# Side-chain changes in a minibinder against a lipocalin-like protein

The target is a lipocalin-like domain-containing protein from Roseiarcaceae bacterium H3SJ34-1, possibly a single domain of it: MGQDSSLRARFYGTWKLIGVDRMDPASGDKLGAGAVQTGFICYTDESRVMVLICRQEPDGSEPVFTSYAGSWHIEGDAVIHTVEMATRKPWVGTRQVRHFTFEGNRLILTPPTSHDFNHNKITQRSLTWEKVSQAR

The starting design is a 77-residue minibinder: SDDSDLKPIGLTLADFEELMQSPDDPPNTRLKVKSAKALPDGAIEYTGVKLKRVNGKWKPVGPAQRNTVLLAHIMNQ

The predicted pose of the binder on its target:
Amino acid sequence: MGQDSSLRARFYGTWKLIGVDRMDPASGDKLGAGAVQTGFICYTDESRVMVLICRQEPDGSEPVFTSYAGSWHIEGDAVIHTVEMATRKPWVGTRQVRHFTFEGNRLILTPPTSHDFNHNKITQRSLTWEKVSQAR
Amino acid sequence: SDDSDLKPIGLTLADFEELMQSPDDPPNTRLKVKSAKALPDGAIEYTGVKLKRVNGKWKPVGPAQRNTVLLAHIMNQ
Repeated sequence: MGQDSSLRARFYGTWKLIGVDRMDPASGDKLGAGAVQTGFICYTDESRVMVLICRQEPDGSEPVFTSYAGSWHIEGDAVIHTVEMATRKPWVGTRQVRHFTFEGNRLILTPPTSHDFNHNKITQRSLTWEKVSQAR
Repeated sequence: SDDSDLKPIGLTLADFEELMQSPDDPPNTRLKVKSAKALPDGAIEYTGVKLKRVNGKWKPVGPAQRNTVLLAHIMNQ
């Protein structure tokens, strides 16, 4: 079994979103958590990726889902999600780049910096995912 | 077309509006885009109104404002 095969296998399975950290990359300031988020990402050995993220307001508003599915592969220290279907139409056909770090039973995925219209800032996000038990 | 010319990058105004909404944004906030224009070098100039949901209704937070954003900062999130 080669190195790539070993690393690739570390992704397999279903992961639950347990945290989102946000920071202003220009100042280094930590930003608040933003919306309460939960979700799942699933990687398969057939190179399929499926993402479902739910945002919930505490005031009982209907939850808002962001979802996409497609293929995945590893490029160096990044995992690439090639989007085939999505709740956001413009994402179809794009490459969603995530730098990754494994820490025990956790996977930390870091997207590129992005725009935050509420604060008129560029933000950096880091998403912490935890492996779902396979005892079931 | 009039104030909304995103044809060079293959987006509708609705597409751009959706891309401006970050996954981290509270669901009770939204940007309503009045017009947008693709610029060289991957920039988009737009006029938009920030909205907040209050008692089930979307309400402007302030006047329409003109801003510029890079496509790269809204496409890969």

The binder's first helix lies against target Arg88 and Pro90, and the following loop runs past target Arg55, Glu57 and Arg125. Its strands meet target His115, Phe117 and Asn118, while its C-terminal tail reaches target Trp91, Gln96 and Arg98.

All structures and binding effects described here are computed rather than measured. Each variant is built on and compared with the best design so far, called the template.

## 1. Gln77 to Asn

The binder's terminal Gln77 hydrogen-bonds through its backbone to target Gln96, Arg98 and Arg125. With Asn in its place, affinity will probably stay about the same. Asn keeps these bonds, touches target Trp91 and adds a side-chain bond to Arg125. The backbone may matter most here, and the template keeps Gln.

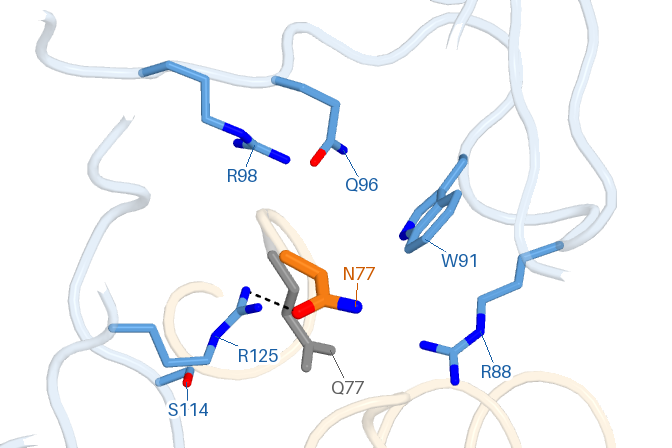
Gln77 to Asn, with the old side chain gray, the new one orange and target residues, including Trp91 and Arg125, blue. Throughout, dashed lines are the polar contacts of just the one model drawn; the text follows the consensus of the predictions, so the two can differ.

## 2. Asp15 to Leu, Leu19 to Ile and Gln77 to Met

Helix residues Asp15 and Leu19 rest on target Pro90, while Gln77 binds through its backbone. Together, these mutations are expected to leave affinity intact, and the template stands. Leu15 and Ile19 still meet Pro90. Met77 reaches target Tyr68, Trp91 and Thr66 but loses the Arg98 bond, so gains and losses may cancel.

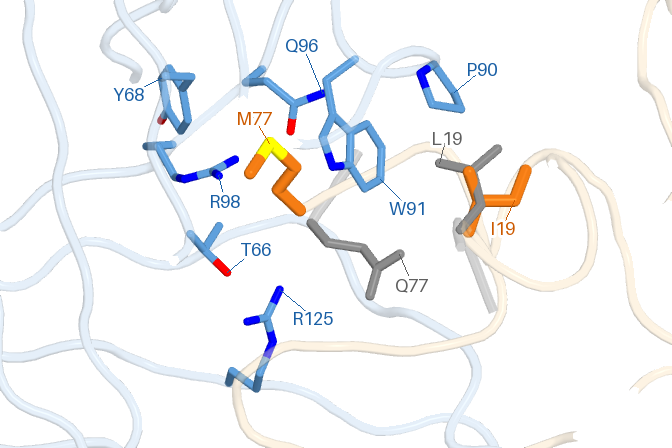
Gln77 to Met and Leu19 to Ile, with target Tyr68, Pro90 and Trp91.

## 3. Glu18 to Asp

Glu18, in the binder's helix, lies against target Arg88 and bonds to it through the backbone. For Asp, predicted affinity is essentially flat, so Glu stays. The shorter side chain adds a salt bridge to Arg88, whose value may be offset by the cost of shedding water.

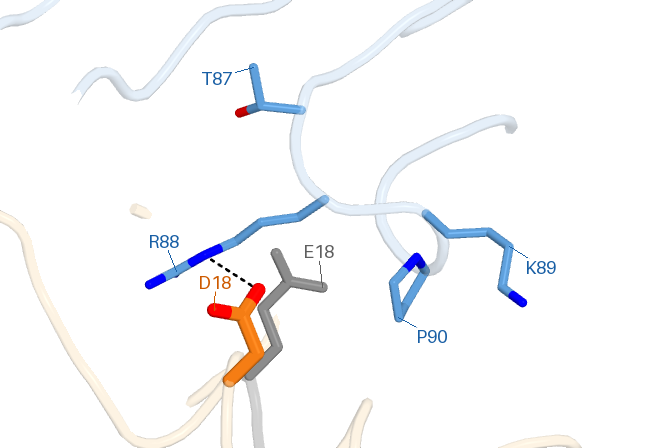
Glu18 to Asp beside target Arg88, Lys89 and Pro90.

## 4. Asp25 to Glu and Pro27 to Asp

In the binder's loop, Asp25 contacts target Arg55, Phe117 and Asn118 near the like-charged Asp116, and Pro27 rests on target Arg55, Glu57 and Val64. If both are mutated, affinity will probably change little, and neither mutation is kept. Glu25 forms a salt bridge with target Arg22, perhaps compensating as Asp27 trades the proline's packing for a backbone bond to Glu57.

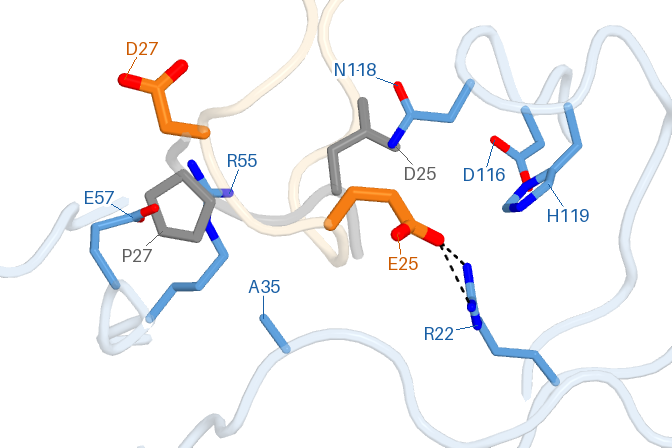
Asp25 to Glu and Pro27 to Asp, with target Arg22, Arg55 and Glu57.

## 5. Asp15 to Tyr

Binder Asp15 sits against target Pro90. Tyr at this position is expected to lower affinity and is not adopted. It still touches Pro90, while hydrogen bonds elsewhere shift. A bulky ring may fit poorly here, although the contacts give no clear explanation.

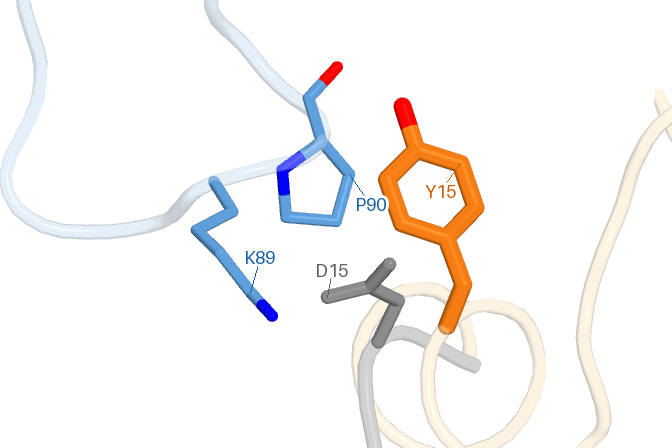
Asp15 to Tyr beside target Lys89 and Pro90.

## 6. Asp15 to Glu

This mutation lengthens the side chain on target Pro90 while keeping its charge. Predicted affinity goes up, and Glu15 enters the template. The Pro90 contact persists, and the binder's loop gains contacts with target Ala35 and Thr66. The longer reach may bring the carboxylate nearer target Lys89, though no salt bridge appears.

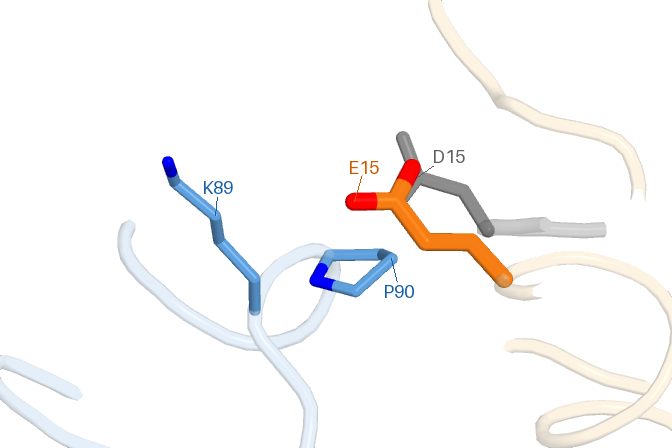
Asp15 to Glu beside target Lys89 and Pro90.

## 7. Glu18 to Asp

In the new template, Glu18 still leans on target Arg88. If it is shortened to Asp, affinity will probably hold steady. The salt bridge to Arg88 forms again, suggesting that this charge pair adds little, and the template is unchanged.

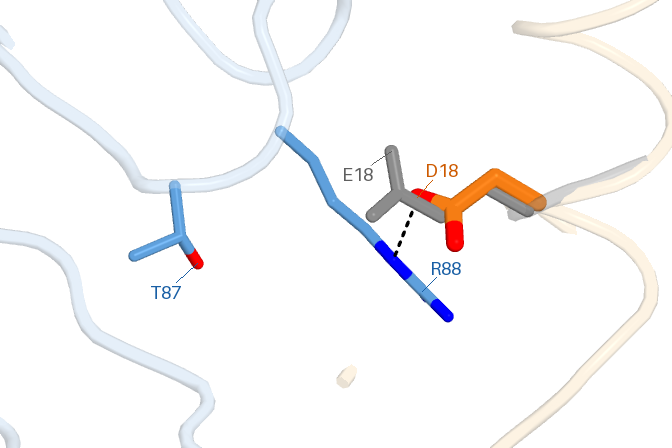
Glu18 to Asp beside target Thr87 and Arg88.

## 8. Lys50 to Arg

Lys50, on the binder's second strand, touches target Phe117 and Asn118 and bonds to the latter's backbone. Arg is expected to leave affinity about where it is. It reproduces these contacts, so the two cations seem interchangeable, and Lys remains.

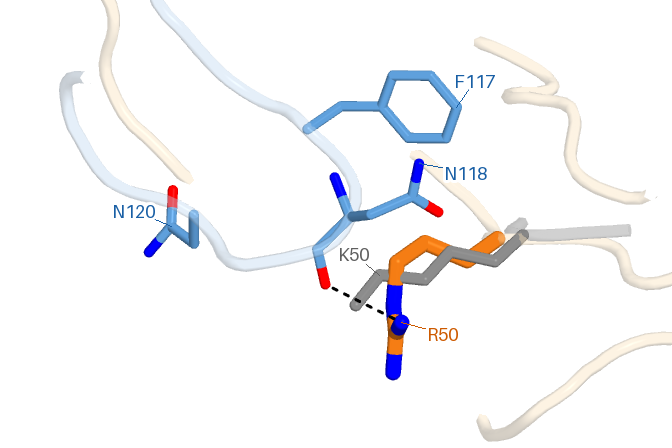
Lys50 to Arg, with target Phe117, Asn118 and Asn120.

## 9. Glu15 to Tyr, Glu18 to Leu and Leu19 to Phe

These binder residues form the helix face against target Arg88 and Pro90. Predicted affinity drops sharply, and the variant is discarded. It cannot be placed reliably on the target, so its contacts are unknown. A bulkier, less polar face may be unsuitable, but the individual contributions cannot be separated.

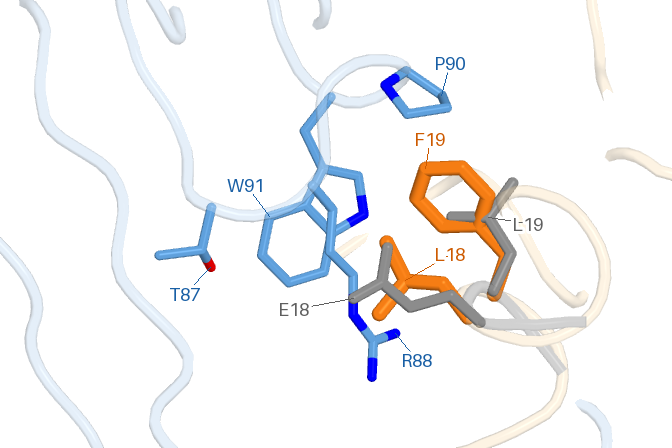
Glu18 to Leu and Leu19 to Phe, overlaid on the template's pose near target Arg88 and Pro90.

## 10. Glu15 to Arg

This mutation reverses the charge of the binder residue on target Pro90. With Arg there, affinity will probably fall steeply, so Glu stays. Arg still touches Pro90, which points to an electrostatic cause, plausibly repulsion from target Arg88 and Lys89.

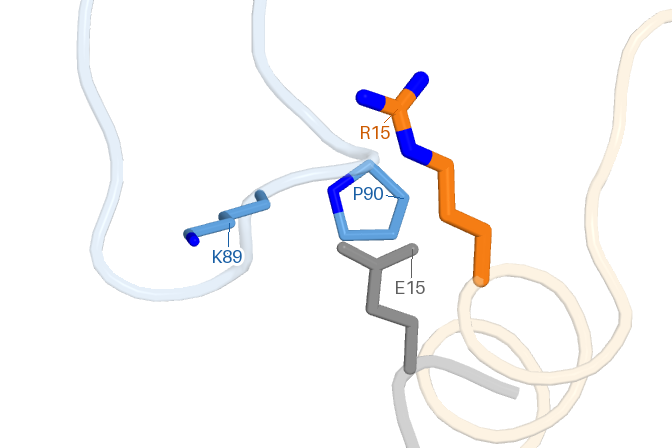
Glu15 to Arg beside target Lys89 and Pro90.

## 11. Met20 to Gly

Met20, in the binder's helix, lies against target His115. Gly is expected to weaken binding and is not retained. It loses His115 and only grazes target Phe117. Removing the side chain probably costs packing and may also loosen the helix.

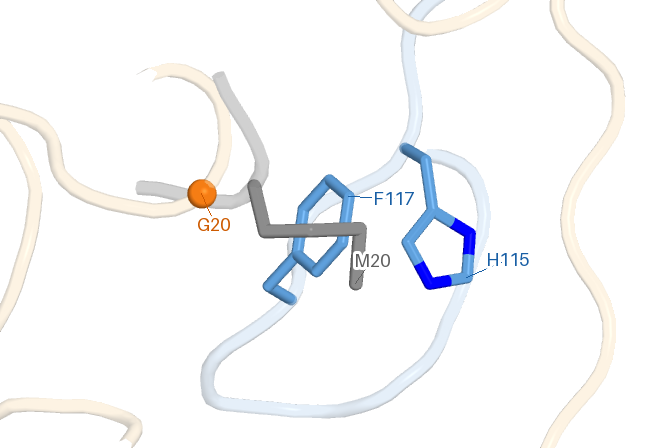
Met20 to Gly, with target His115 and Phe117.

## 12. Pro27 to Glu and Thr29 to Trp

In this template, Pro27 touches target Pro58, and Thr29, on the first strand, hydrogen-bonds to target Asn118. Predicted affinity for the pair is down, so the template stands. Glu27 makes little contact, while Trp29 covers target Phe117 and Asn118 without the hydrogen bond. Either the lost proline or the lost bond could be responsible.

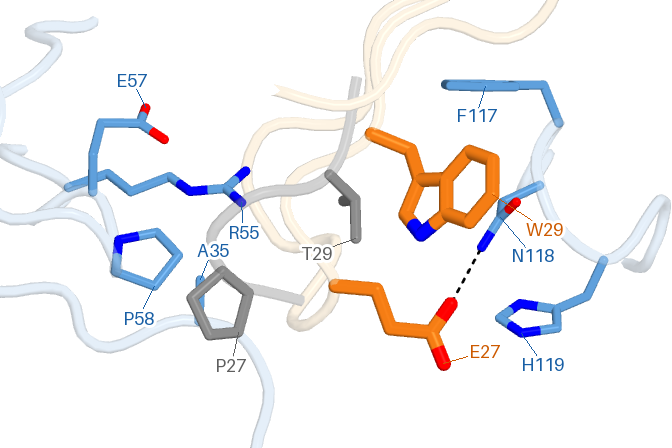
Pro27 to Glu and Thr29 to Trp, with target Pro58, Phe117 and Asn118.

## 13. Val69 to Met

Val69, on the binder's fourth strand, meets target His115. If it becomes Met, affinity will probably decrease, so Val is kept. Met still reaches His115, but binder Gln21 loses target Phe117 and binder Met75 loses its bond to target Trp91. A short, β-branched residue may suit this strand better.

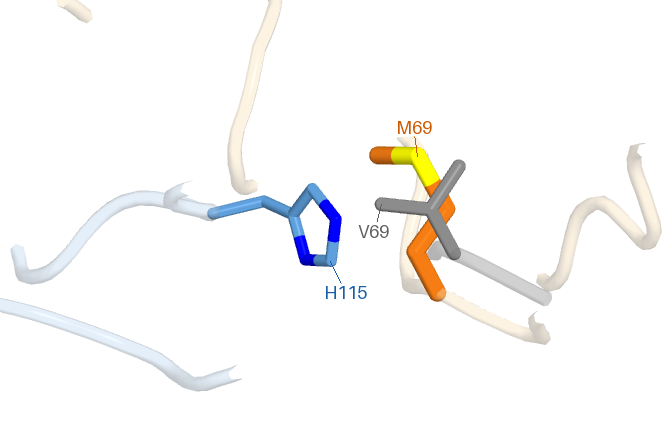
Val69 to Met beside target His115.

## 14. Glu18 to Lys

Binder Glu18 both packs against target Arg88 and bonds to it through the backbone. Lys is expected to raise affinity, and it joins the template. Only the backbone bond survives, and a cation beside Arg88 offers no obvious advantage. The benefit may be indirect, since binder Asp25 gains a salt bridge with target Arg22.

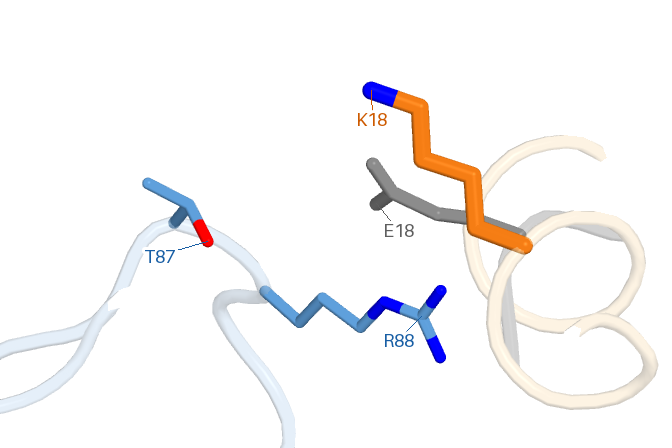
Glu18 to Lys beside target Thr87 and Arg88.

## 15. Glu15 to Val and Gln21 to Val

Binder Glu15 rests on target Pro90, while Gln21, just beyond the helix, contacts target Arg88 and Phe117. Predicted affinity is far lower, and both mutations are dropped. The valines preserve these contacts, which therefore do not explain the loss. Removal of the negative charge or valine's poor helix propensity might contribute.

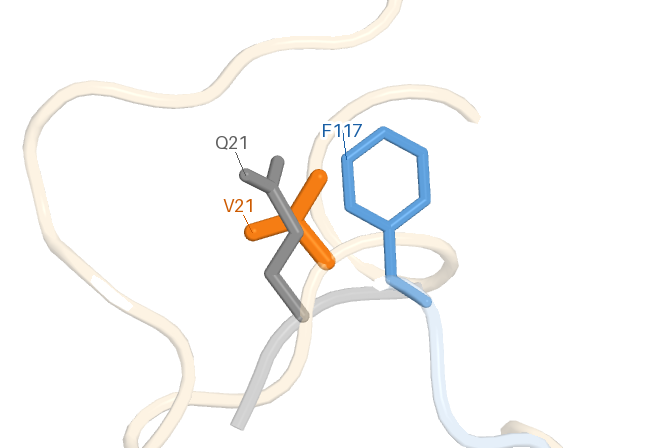
Gln21 to Val beside target Phe117.

## 16. Lys18 to Asp, Thr29 to His and Leu31 to Trp

The backbone of binder Lys18 bonds to target Arg88. On the first strand, Thr29 now only brushes the target, and Leu31 lies on target Phe117. With all three mutations, affinity will probably increase, and all are carried forward. Asp18 keeps the backbone bond, His29 has no stable contact, and Trp31 meets Phe117 while hydrogen-bonding to target Asn118. An indole suits these aromatic and polar partners, but its contribution is not isolated.

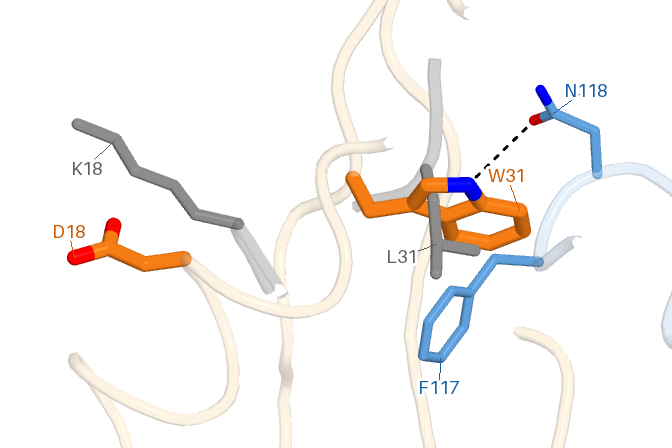
Lys18 to Asp and Leu31 to Trp, with target Phe117 and Asn118.

## 17. Pro27 to Lys

Binder Pro27 now nestles against target Arg55, Gln56, Glu57 and Val64. Lys is expected to reduce affinity greatly, so Pro remains. Lys bonds to the backbone of target Glu62 but leaves Arg55 and Gln56, and binder Trp31 loses its bond to target Asn118. Proline's compact, rigid ring may help seat the loop.

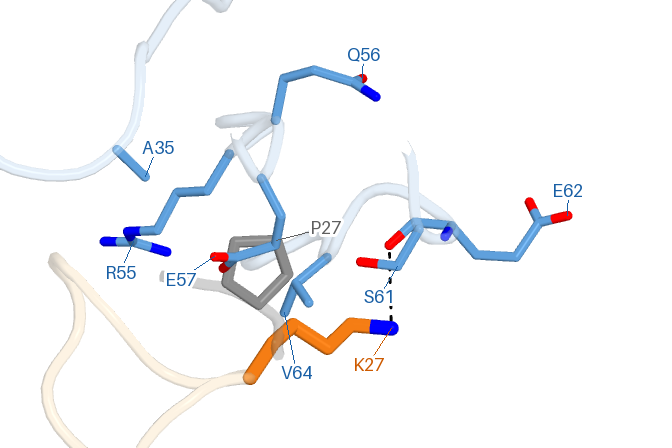
Pro27 to Lys, with target Arg55, Glu57, Glu62 and Val64.

## 18. Ser22 to Asp and Val69 to Thr

The binder's loop residue Ser22 bonds through its backbone to target Arg55, and Val69 touches target His115 and Phe117. Predicted affinity moves up, and both mutations enter the template. Asp22 adds a salt bridge to target Arg22 and a hydrogen bond to target Asn118, plausibly outweighing repulsion from target Asp116. Thr69 keeps valine's branched shape and the His115 contact. Neither mutation can be credited alone.

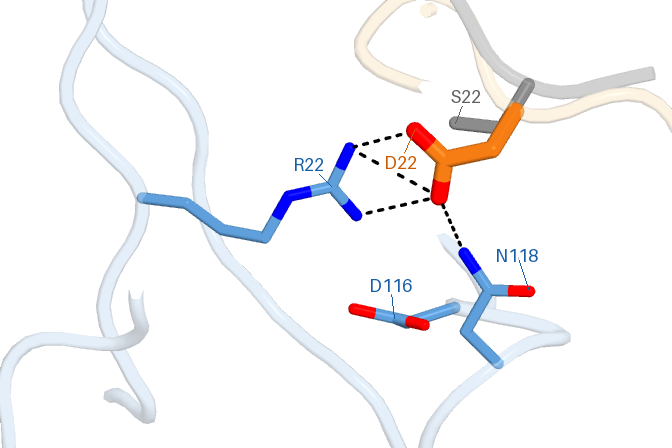
Ser22 to Asp, with target Arg22, Asp116 and Asn118.

## 19. Asp18 to Arg and Gln77 to Tyr

Binder Asp18 now contacts target Arg88, Lys89 and Pro90, and the backbone of Gln77 bonds to target Gln96 and Arg98. If both are replaced, affinity will probably decline severely, so the template stands. No dependable bound structure emerges. Either larger side chain might crowd its site, but the cause is unresolved.

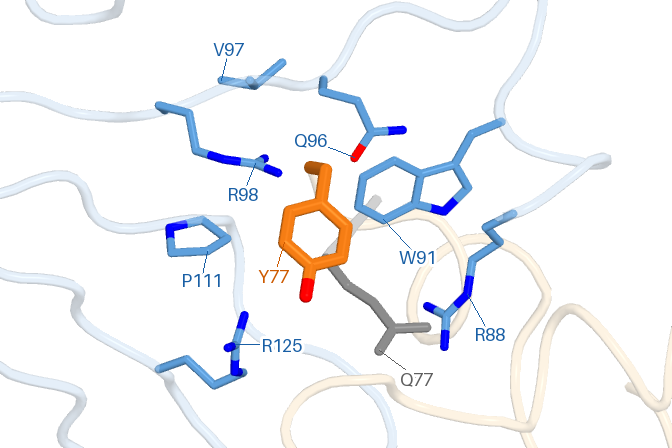
Gln77 to Tyr, overlaid on the template's pose near target Trp91, Gln96 and Arg98.

## The final design and what the target favors

The best design is variant 18, predicted to bind far better than the start: SDDSDLKPIGLTLAEFEDLMQDPDDPPNHRWKVKSAKALPDGAIEYTGVKLKRVNGKWKPVGPAQRNTTLLAHIMNQ

It carries Asp15 to Glu, Glu18 to Asp, Ser22 to Asp, Thr29 to His, Leu31 to Trp and Val69 to Thr, and its interface is modelled with confidence.

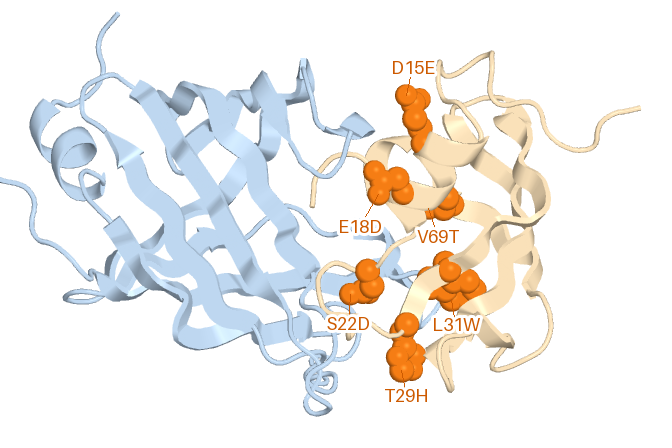
The final complex, with the target pale blue, the binder pale orange and side chains that differ from the start as orange spheres.

On the binder's helix, the predictions favor Glu15 against target Pro90 and a substantial side chain such as Met20 near target His115 and Phe117. Position 18 accepts either charge. In the loop, they favor acidic Asp22 and Asp24 facing the target's arginines, with Pro27 beside target Arg55 and Glu57. On the strands, they favor aromatic Trp31 at target Phe117, Lys or Arg at 50, and a small branched residue at 69, although Asp22, Trp31 and Thr69 are supported only in combinations. The tail holds target Gln96 and Arg98 through binder Asn76 and the neighbouring backbone, with Gln or Asn serving equally at 77.

The predictions disfavor Arg or Tyr at binder position 15, Gly at 20, Lys at 27, Met at 69 and a helix face made bulky and hydrophobic throughout.